The target is a dTTP/UTP pyrophosphatase from Bacteroidota, an enzyme that hydrolyzes these two nucleotides. The site combines a proline and nearby basic residues at the start of one helix with a loop rich in aromatic and charged side chains.

Target sequence: MIPKNLENYRIVLASKSPRRQQLLADLGIDFETEIHEVDEVFPEGLPMEEIPQYLARLKAEPFVETLKEKDLVITSDTIVYVDGEVLGKPADYEEAVAMLQKLSGRRHEVVTGVCLTSTTKQVSFASVTDVFFKELSQEEIDYYITHYKPYDKAGAYGIQEWIGYIGIERIEGSYFNVMGLPVQHLYEELSKW

Starting design, a helical minibinder of 81 residues: MSKLAQAIELIYEFFDEHGEEIGFDLLEELLYRVQEIIGDDFDAKEALAFAKKYYKSGIYDREYVLELVRYMHWRQVQRNR

Predicted structure:
Amino acid sequence: MIPKNLENYRIVLASKSPRRQQLLADLGIDFETEIHEVDEVFPEGLPMEEIPQYLARLKAEPFVETLKEKDLVITSDTIVYVDGEVLGKPADYEEAVAMLQKLSGRRHEVVTGVCLTSTTKQVSFASVTDVFFKELSQEEIDYYITHYKPYDKAGAYGIQEWIGYIGIERIEGSYFNVMGLPVQHLYEELSKW
Amino acid sequence: MSKLAQAIELIYEFFDEHGEEIGFDLLEELLYRVQEIIGDDFDAKEALAFAKKYYKSGIYDREYVLELVRYMHWRQVQRNR
Repeated sequence: MIPKNLENYRIVLASKSPRRQQLLADLGIDFETEIHEVDEVFPEGLPMEEIPQYLARLKAEPFVETLKEKDLVITSDTIVYVDGEVLGKPADYEEAVAMLQKLSGRRHEVVTGVCLTSTTKQVSFASVTDVFFKELSQEEIDYYITHYKPYDKAGAYGIQEWIGYIGIERIEGSYFNVMGLPVQHLYEELSKW
Repeated sequence: MSKLAQAIELIYEFFDEHGEEIGFDLLEELLYRVQEIIGDDFDAKEALAFAKKYYKSGIYDREYVLELVRYMHWRQVQRNR
């Protein structure tokens, strides 16, 4: 159900991610998909929660001059963060192994930044979910990479896949945030737009 | 190698053959070939409808197709369980 204050708004989701598209649709919100590519570079030394918010704001910049009254653009970025390091997408098998070894047996954070932009207002927020992996065996790591080829995934994993079933002991925060969009927090922000 | 891994390899090969981006007709061809590999845990018609509904550019790169196939496969597995 779209919040009443946004009835007659044109909602734009600036993401090609099917997961984000379906998550937004499951809120009962109609939207258009429109993407303008940006160089996803962020300054060194940003606090964890600021990194994906900075990137979400960066992704919103191309829209500012073309927005019309009653347009609302949703931009977002999700990072996997462990020991002060952002994990990107692994380039090959060996890098995927190294990432999963780094996540193995410890807590890491999945942080999604969301930016909401209209002609008169811009708001950003971050949502953090703590994710706890068991100690993963080398056999489990090799099995996952061979059977799921997670080279398109930050941190070399997707929570919804086999590795989440056998390896994630606990999360603290929103599951949907780990999937790619913190829809509960987003809905609250949309409701007070 | 799992059916999902075989489908992912097909996607890489398909883009190596056809270039960095494909149109809707080639996307349709590719997704039905993925369905032949995965079987009941992937619905090519539904995946095409999803792409048409939410990503209307009509131009699809490998990253998008990989994400689409993973997502639609996962969704179908949930329904079939």

At the start, binder helix 4 runs across the target's Pro18, Arg19 and Gln22, with helix 3 alongside, while helix 1 meets the target's His147, Tyr148 and Lys149. All structures and binding outcomes here are computed, not measured.

## Variant 1: K45E

Q: Is predicted binding to the target lower or higher after K45E?

A: Higher. Binder position 45 lies in helix 3, where neither lysine nor glutamate keeps a lasting contact with the target. The replacement makes the binder more negative, but the contacts do not explain the gain. K45E is carried forward.

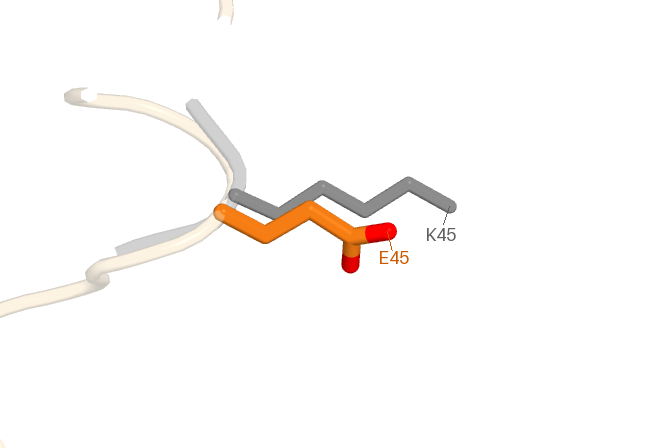
K45E, with the old side chain gray and the new one orange; target residues, blue in close-ups, are too distant to appear here. Throughout, dashed lines are the polar contacts of just the one model drawn; only those that persist from model to model count as bonds in the text.

## Variant 2: E67D

Q: Is predicted binding gained or reduced with E67D?

A: Reduced. In binder helix 4, Glu67 rests against target Pro18. The shorter aspartate keeps that contact and adds salt bridges to target Arg19 and Lys153. However, binder Ala5 leaves target Lys149, and binder Glu63 loses its bridge to target Lys16. In this design, those losses may outweigh the new pairs. The variant is set aside.

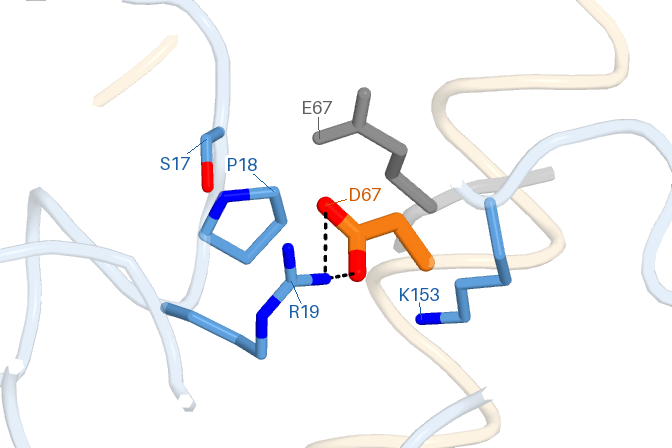
E67D beside target Ser17, Pro18, Arg19 and Lys153.

## Variant 3: D40E

Q: Is D40E expected to hurt binding to the target?

A: No, it is predicted to be essentially neutral. This binder loop residue keeps its charge and has no stable target contact in either form. A hydrogen bond appears between binder Arg81 and target Tyr165, without evident benefit. The best design so far still carries only K45E.

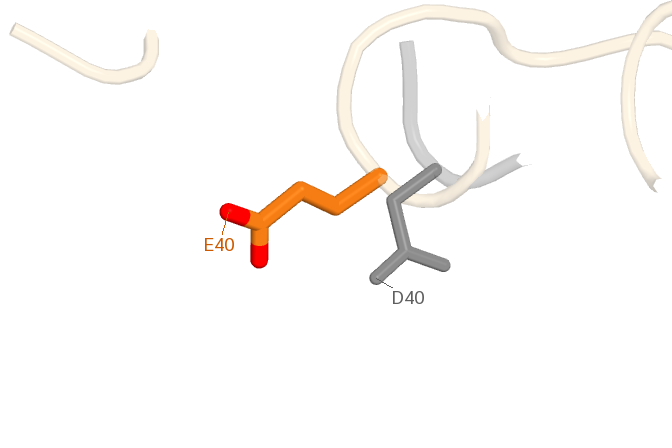
D40E, with no target residue near enough to draw.

## Variant 4: E67N

Q: Would E67N be a predicted gain or loss for binding?

A: A large loss. Binder Asn67 still touches target Pro18 and adds a hydrogen bond to target Arg19. In binder helix 1, Ser2, Ala5 and Glu9 lose packing, although Ile8 gains some. Since the similarly sized aspartate costs less, negative charge probably matters beside this basic patch. Glu67 stays.

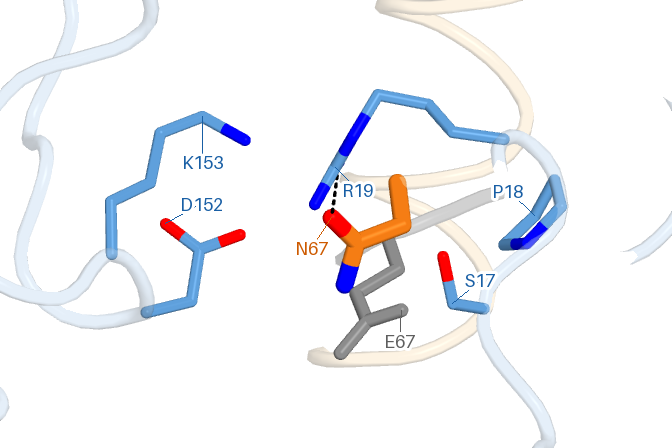
E67N with target Ser17, Pro18, Arg19, Asp152 and Lys153.

## Variant 5: L68F

Q: If the binder carries L68F, does its modelled binding get stronger?

A: No, it weakens sharply. At this helix 4 position, both leucine and phenylalanine lie against target Pro18. Binder Glu67 gains a salt bridge to target Arg19, but binder Leu4, Glu9 and Tyr54 lose contacts with target Tyr148, Lys149 and Gln21, respectively. The bulkier ring may shift how the binder sits. Leu68 is retained.

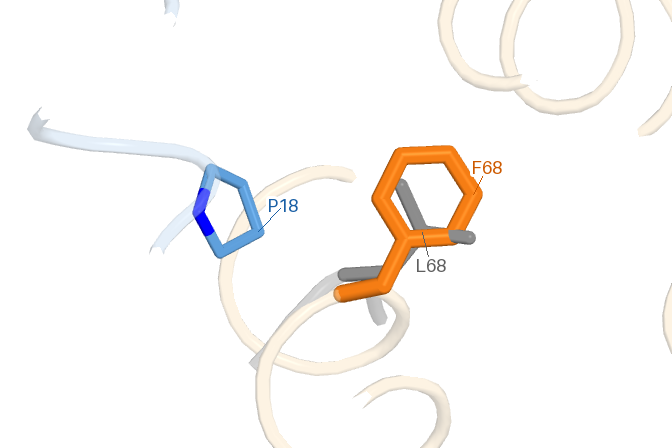
L68F next to target Pro18.

## Variant 6: Y54T+R70K

Q: Is computed binding lower or higher after Y54T+R70K?

A: Much lower. In binder helix 3, Thr54 still meets target Gln21 and Thr33 but lacks the tyrosine's reach to target Ala25 and Phe31. In helix 4, Lys70 preserves arginine's hydrogen bonds to the target backbone at Tyr148 and Lys149 and its salt bridge to target Asp152, but loses the bridge to Glu161. Arginine's broad charged tip may span both acids better, though either replacement could be responsible. Neither is kept.

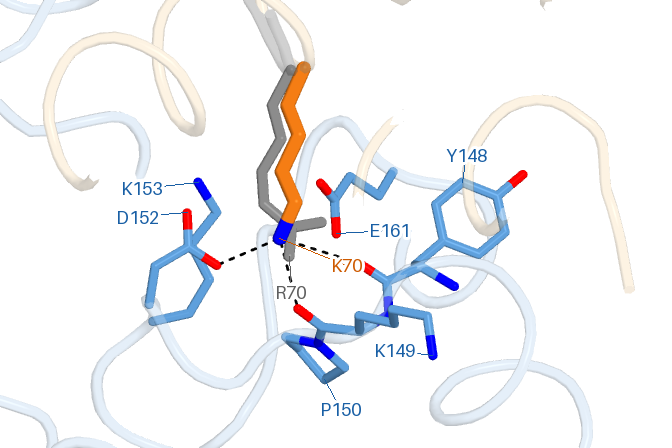
R70K among target Tyr148, Lys149, Asp152, Lys153 and Glu161.

## Variant 7: Y12W+F50S

Q: Is modelled binding gained or reduced with Y12W+F50S?

A: Gained. In binder helix 1, Tyr12 only grazes target Tyr151 and Asp152, whereas the larger tryptophan settles against target Lys149 and Tyr151. In helix 3, Ser50 trades phenylalanine's packing against target Pro18 and Gln22 for a hydrogen bond to Gln22. Some helix 1 contacts also shift toward target Tyr148, and binder Glu67 pairs with target Arg19. Better coverage of the target loop may help, but neither replacement is tested alone. Both join K45E in the best design so far.

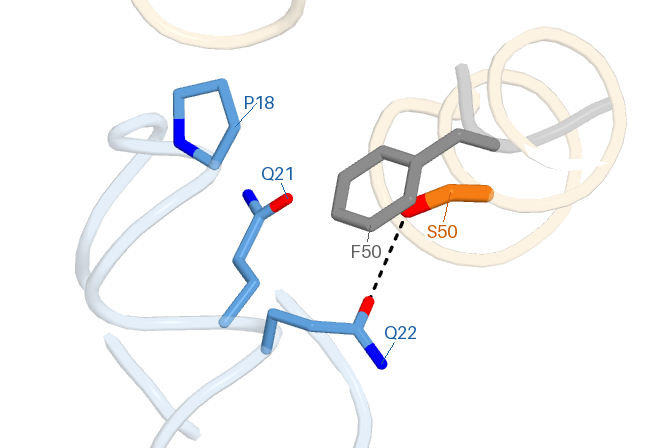
F50S with target Pro18, Gln21 and Gln22.

## Variant 8: Y64F+L66Y

Q: Is Y64F+L66Y predicted to hurt binding?

A: Yes, severely. Beforehand, in binder helix 4, Tyr64 contacts target Pro18 and Leu66 contacts target Asp152. The variant removes a hydroxyl at one position and adds a ring at the other. It cannot be placed reliably on the target, so its contacts are unknown, and it is dropped.

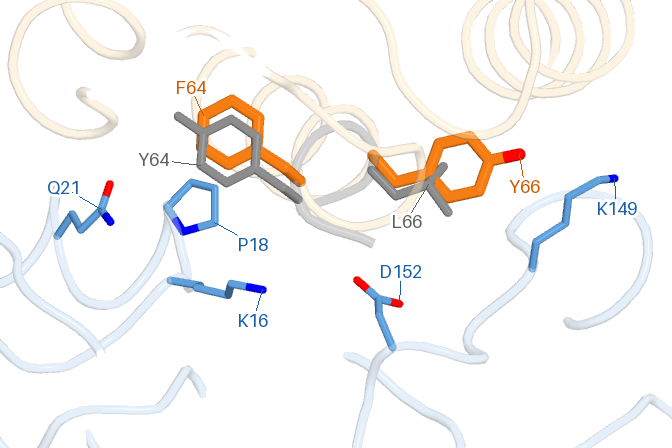
Y64F+L66Y with target Lys16, Pro18, Gln21, Lys149 and Asp152.

## Variant 9: D61N+R70E

Q: Would D61N+R70E be a gain or a loss for predicted binding?

A: A loss. Binder loop position 61 has no persistent target contact before or after. Binder Glu70 pairs with target Lys153, but gives up arginine's backbone hydrogen bonds and its bridges to target Asp152 and Glu161, now facing the latter with a like charge. That reversal is the likelier cause, though it is not isolated. The pair is discarded.

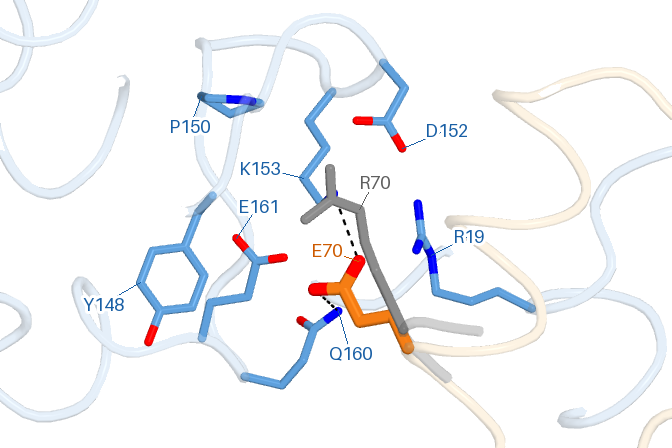
R70E with nearby target residues, including Tyr148, Asp152, Lys153 and Glu161.

## Variant 10: E67R+L68I

Q: If the binder carries E67R+L68I, is its binding expected to strengthen?

A: No, it is expected to weaken greatly. In the best design so far, binder Glu67 bonds to target Ser17 and Arg19, and both it and Leu68 touch target Pro18. No dependable arrangement emerges for the variant. Arginine may be repelled by target Arg19, and isoleucine's different branching could also matter. Neither is adopted.

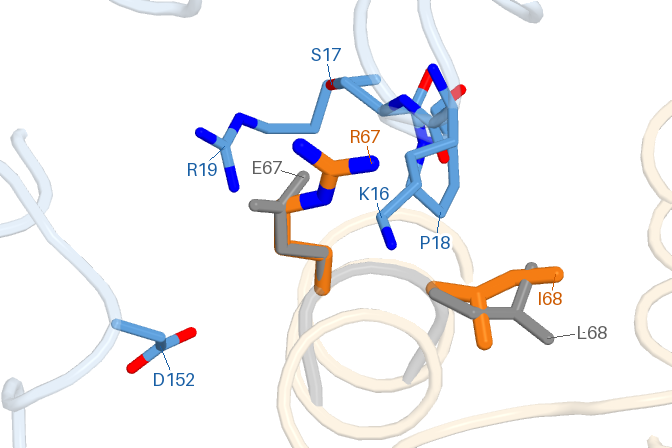
E67R+L68I laid onto the earlier design's pose, with target Lys16, Ser17, Pro18, Arg19 and Asp152.

## Variant 11: Y64K

Q: Is predicted binding lower or higher after Y64K?

A: Far lower. Binder Lys64 keeps the tyrosine's contact with target Pro18 and also meets target Lys16, while binder Tyr55 gains contacts with target Lys16 and Gln21. Losing a flat ring against proline and bringing two positive side chains together plausibly outweigh these additions. Tyr64 remains.

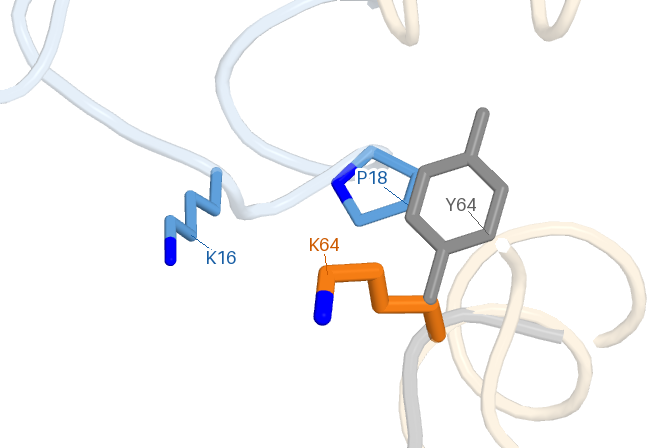
Y64K beside target Lys16 and Pro18.

## Variant 12: E28K

Q: Is computed binding gained or reduced with E28K?

A: Neither; it is about the same. Position 28, in binder helix 2, makes no sustained target contact with either side chain, which may be why it tolerates a charge reversal. The replacement is not carried forward.

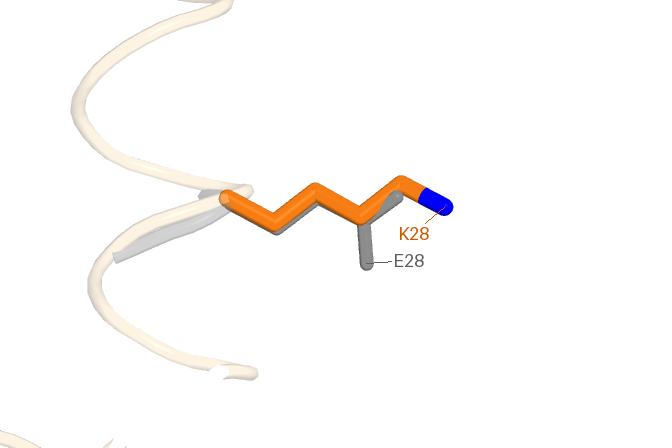
E28K, with no target residue close enough to show.

## Variant 13: Y64F+L68F

Q: Does Y64F+L68F hurt predicted binding?

A: Yes, it suffers greatly. Both binder phenylalanines touch target Pro18, as their predecessors do, and binder Tyr54 gains contact with target Ala25, so the contacts offer little explanation. L68F alone is damaging in variant 5 and may be here too, leaving the effect of Y64F unresolved. The best design so far stands.

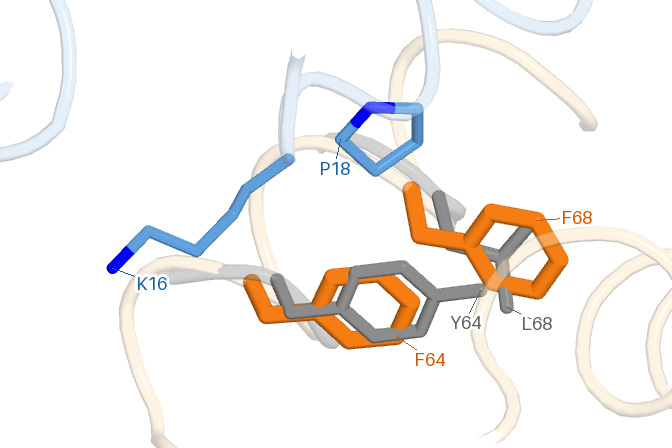
Y64F+L68F near target Lys16 and Pro18.

## Variant 14: E67F

Q: Would E67F be a gain or a loss for modelled binding?

A: A large loss. Binder Glu67 hydrogen-bonds to target Ser17 and forms a salt bridge with target Arg19, and a phenylalanine side chain can do neither. This polar spot probably suits a bulky hydrophobic ring poorly, though the variant's placement is too uncertain to show new contacts. It is not kept.

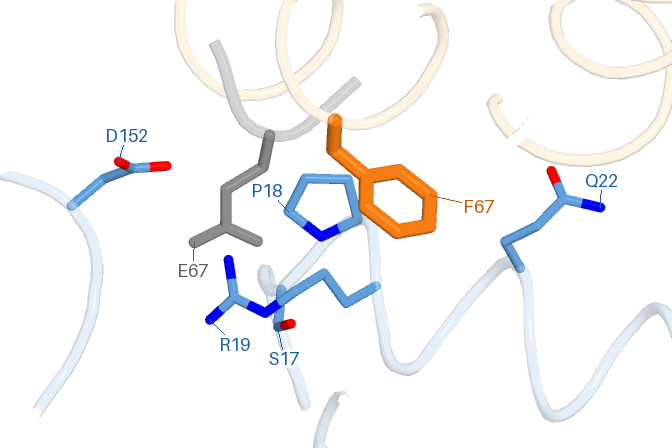
E67F with target Ser17, Pro18, Arg19, Gln22 and Asp152.

## Variant 15: E9W+Y71P

Q: If the binder carries E9W+Y71P, does predicted binding get stronger?

A: No, it weakens instead. In binder helix 1, Trp9 lies against target Lys149, which glutamate only brushes, and hydrogen-bonds to the backbone of target Thr146. In helix 4, Pro71 contacts target Gln160 but forfeits tyrosine's packing against target Arg19, Gln22 and Met179 and its hydrogen bond to Asp26. Proline also tends to disrupt helices, making Y71P the more plausible, though unproven, cause. Both are left out.

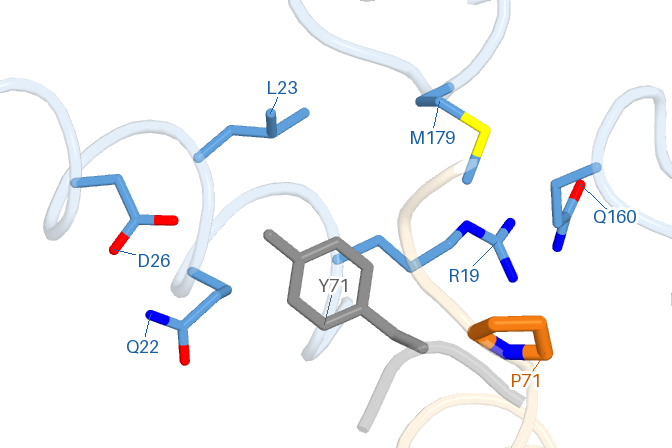
Y71P with target Arg19, Gln22, Leu23, Asp26, Gln160 and Met179.

## Variant 16: E67D

Q: With Y12W+K45E+F50S in place, is predicted binding lower or higher after E67D?

A: Higher. Binder Asp67 preserves glutamate's contacts with target Ser17, Pro18 and Arg19, and now also nestles against Arg19 and hydrogen-bonds to its backbone. A short acid suits the exposed backbone NH groups at the start of a helix. The same replacement loses in variant 2, so Y12W+F50S may seat the binder in a way that favors it. E67D is kept.

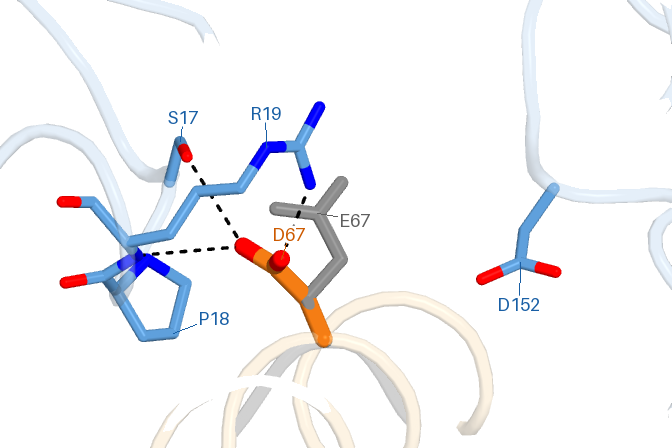
E67D beside target Ser17, Pro18, Arg19 and Asp152.

## What this target wants

The overall best design carries Y12W+K45E+F50S+E67D. Its predicted binding is far better than the starting design's, and its interface is modelled with confidence.

Final sequence: MSKLAQAIELIWEFFDEHGEEIGFDLLEELLYRVQEIIGDDFDAEEALASAKKYYKSGIYDREYVLDLVRYMHWRQVQRNR

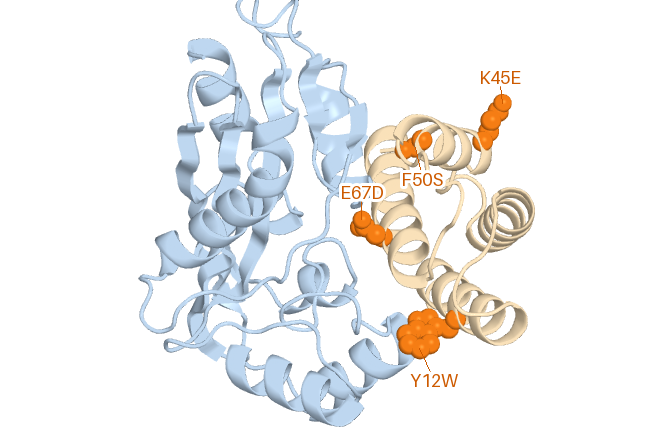
The final complex, with the target pale blue, the binder pale orange and side chains that differ from the start as orange spheres.

The predictions favor an interface centered on binder helix 4. Position 67 needs an acid facing target Ser17 and Arg19, with the better length depending on the rest of the binder. Binder Tyr64 and Leu68 suit target Pro18. Binder Arg70 spans target Asp152 and Glu161, and binder Tyr71 covers target Arg19, Gln22 and Met179, though both are tested only in paired replacements. Binder Tyr54, Trp74 and Arg75 extend the interface, and Trp12 with Ser50 is favored as a pair.

The predictions disfavor a neutral or basic residue at binder position 67, lysine at 64 and phenylalanine at 68, and probably an acid at 70 or proline at 71. An added contact is no guarantee of better predicted binding, so each replacement is best judged across the whole interface and in the design that will carry it.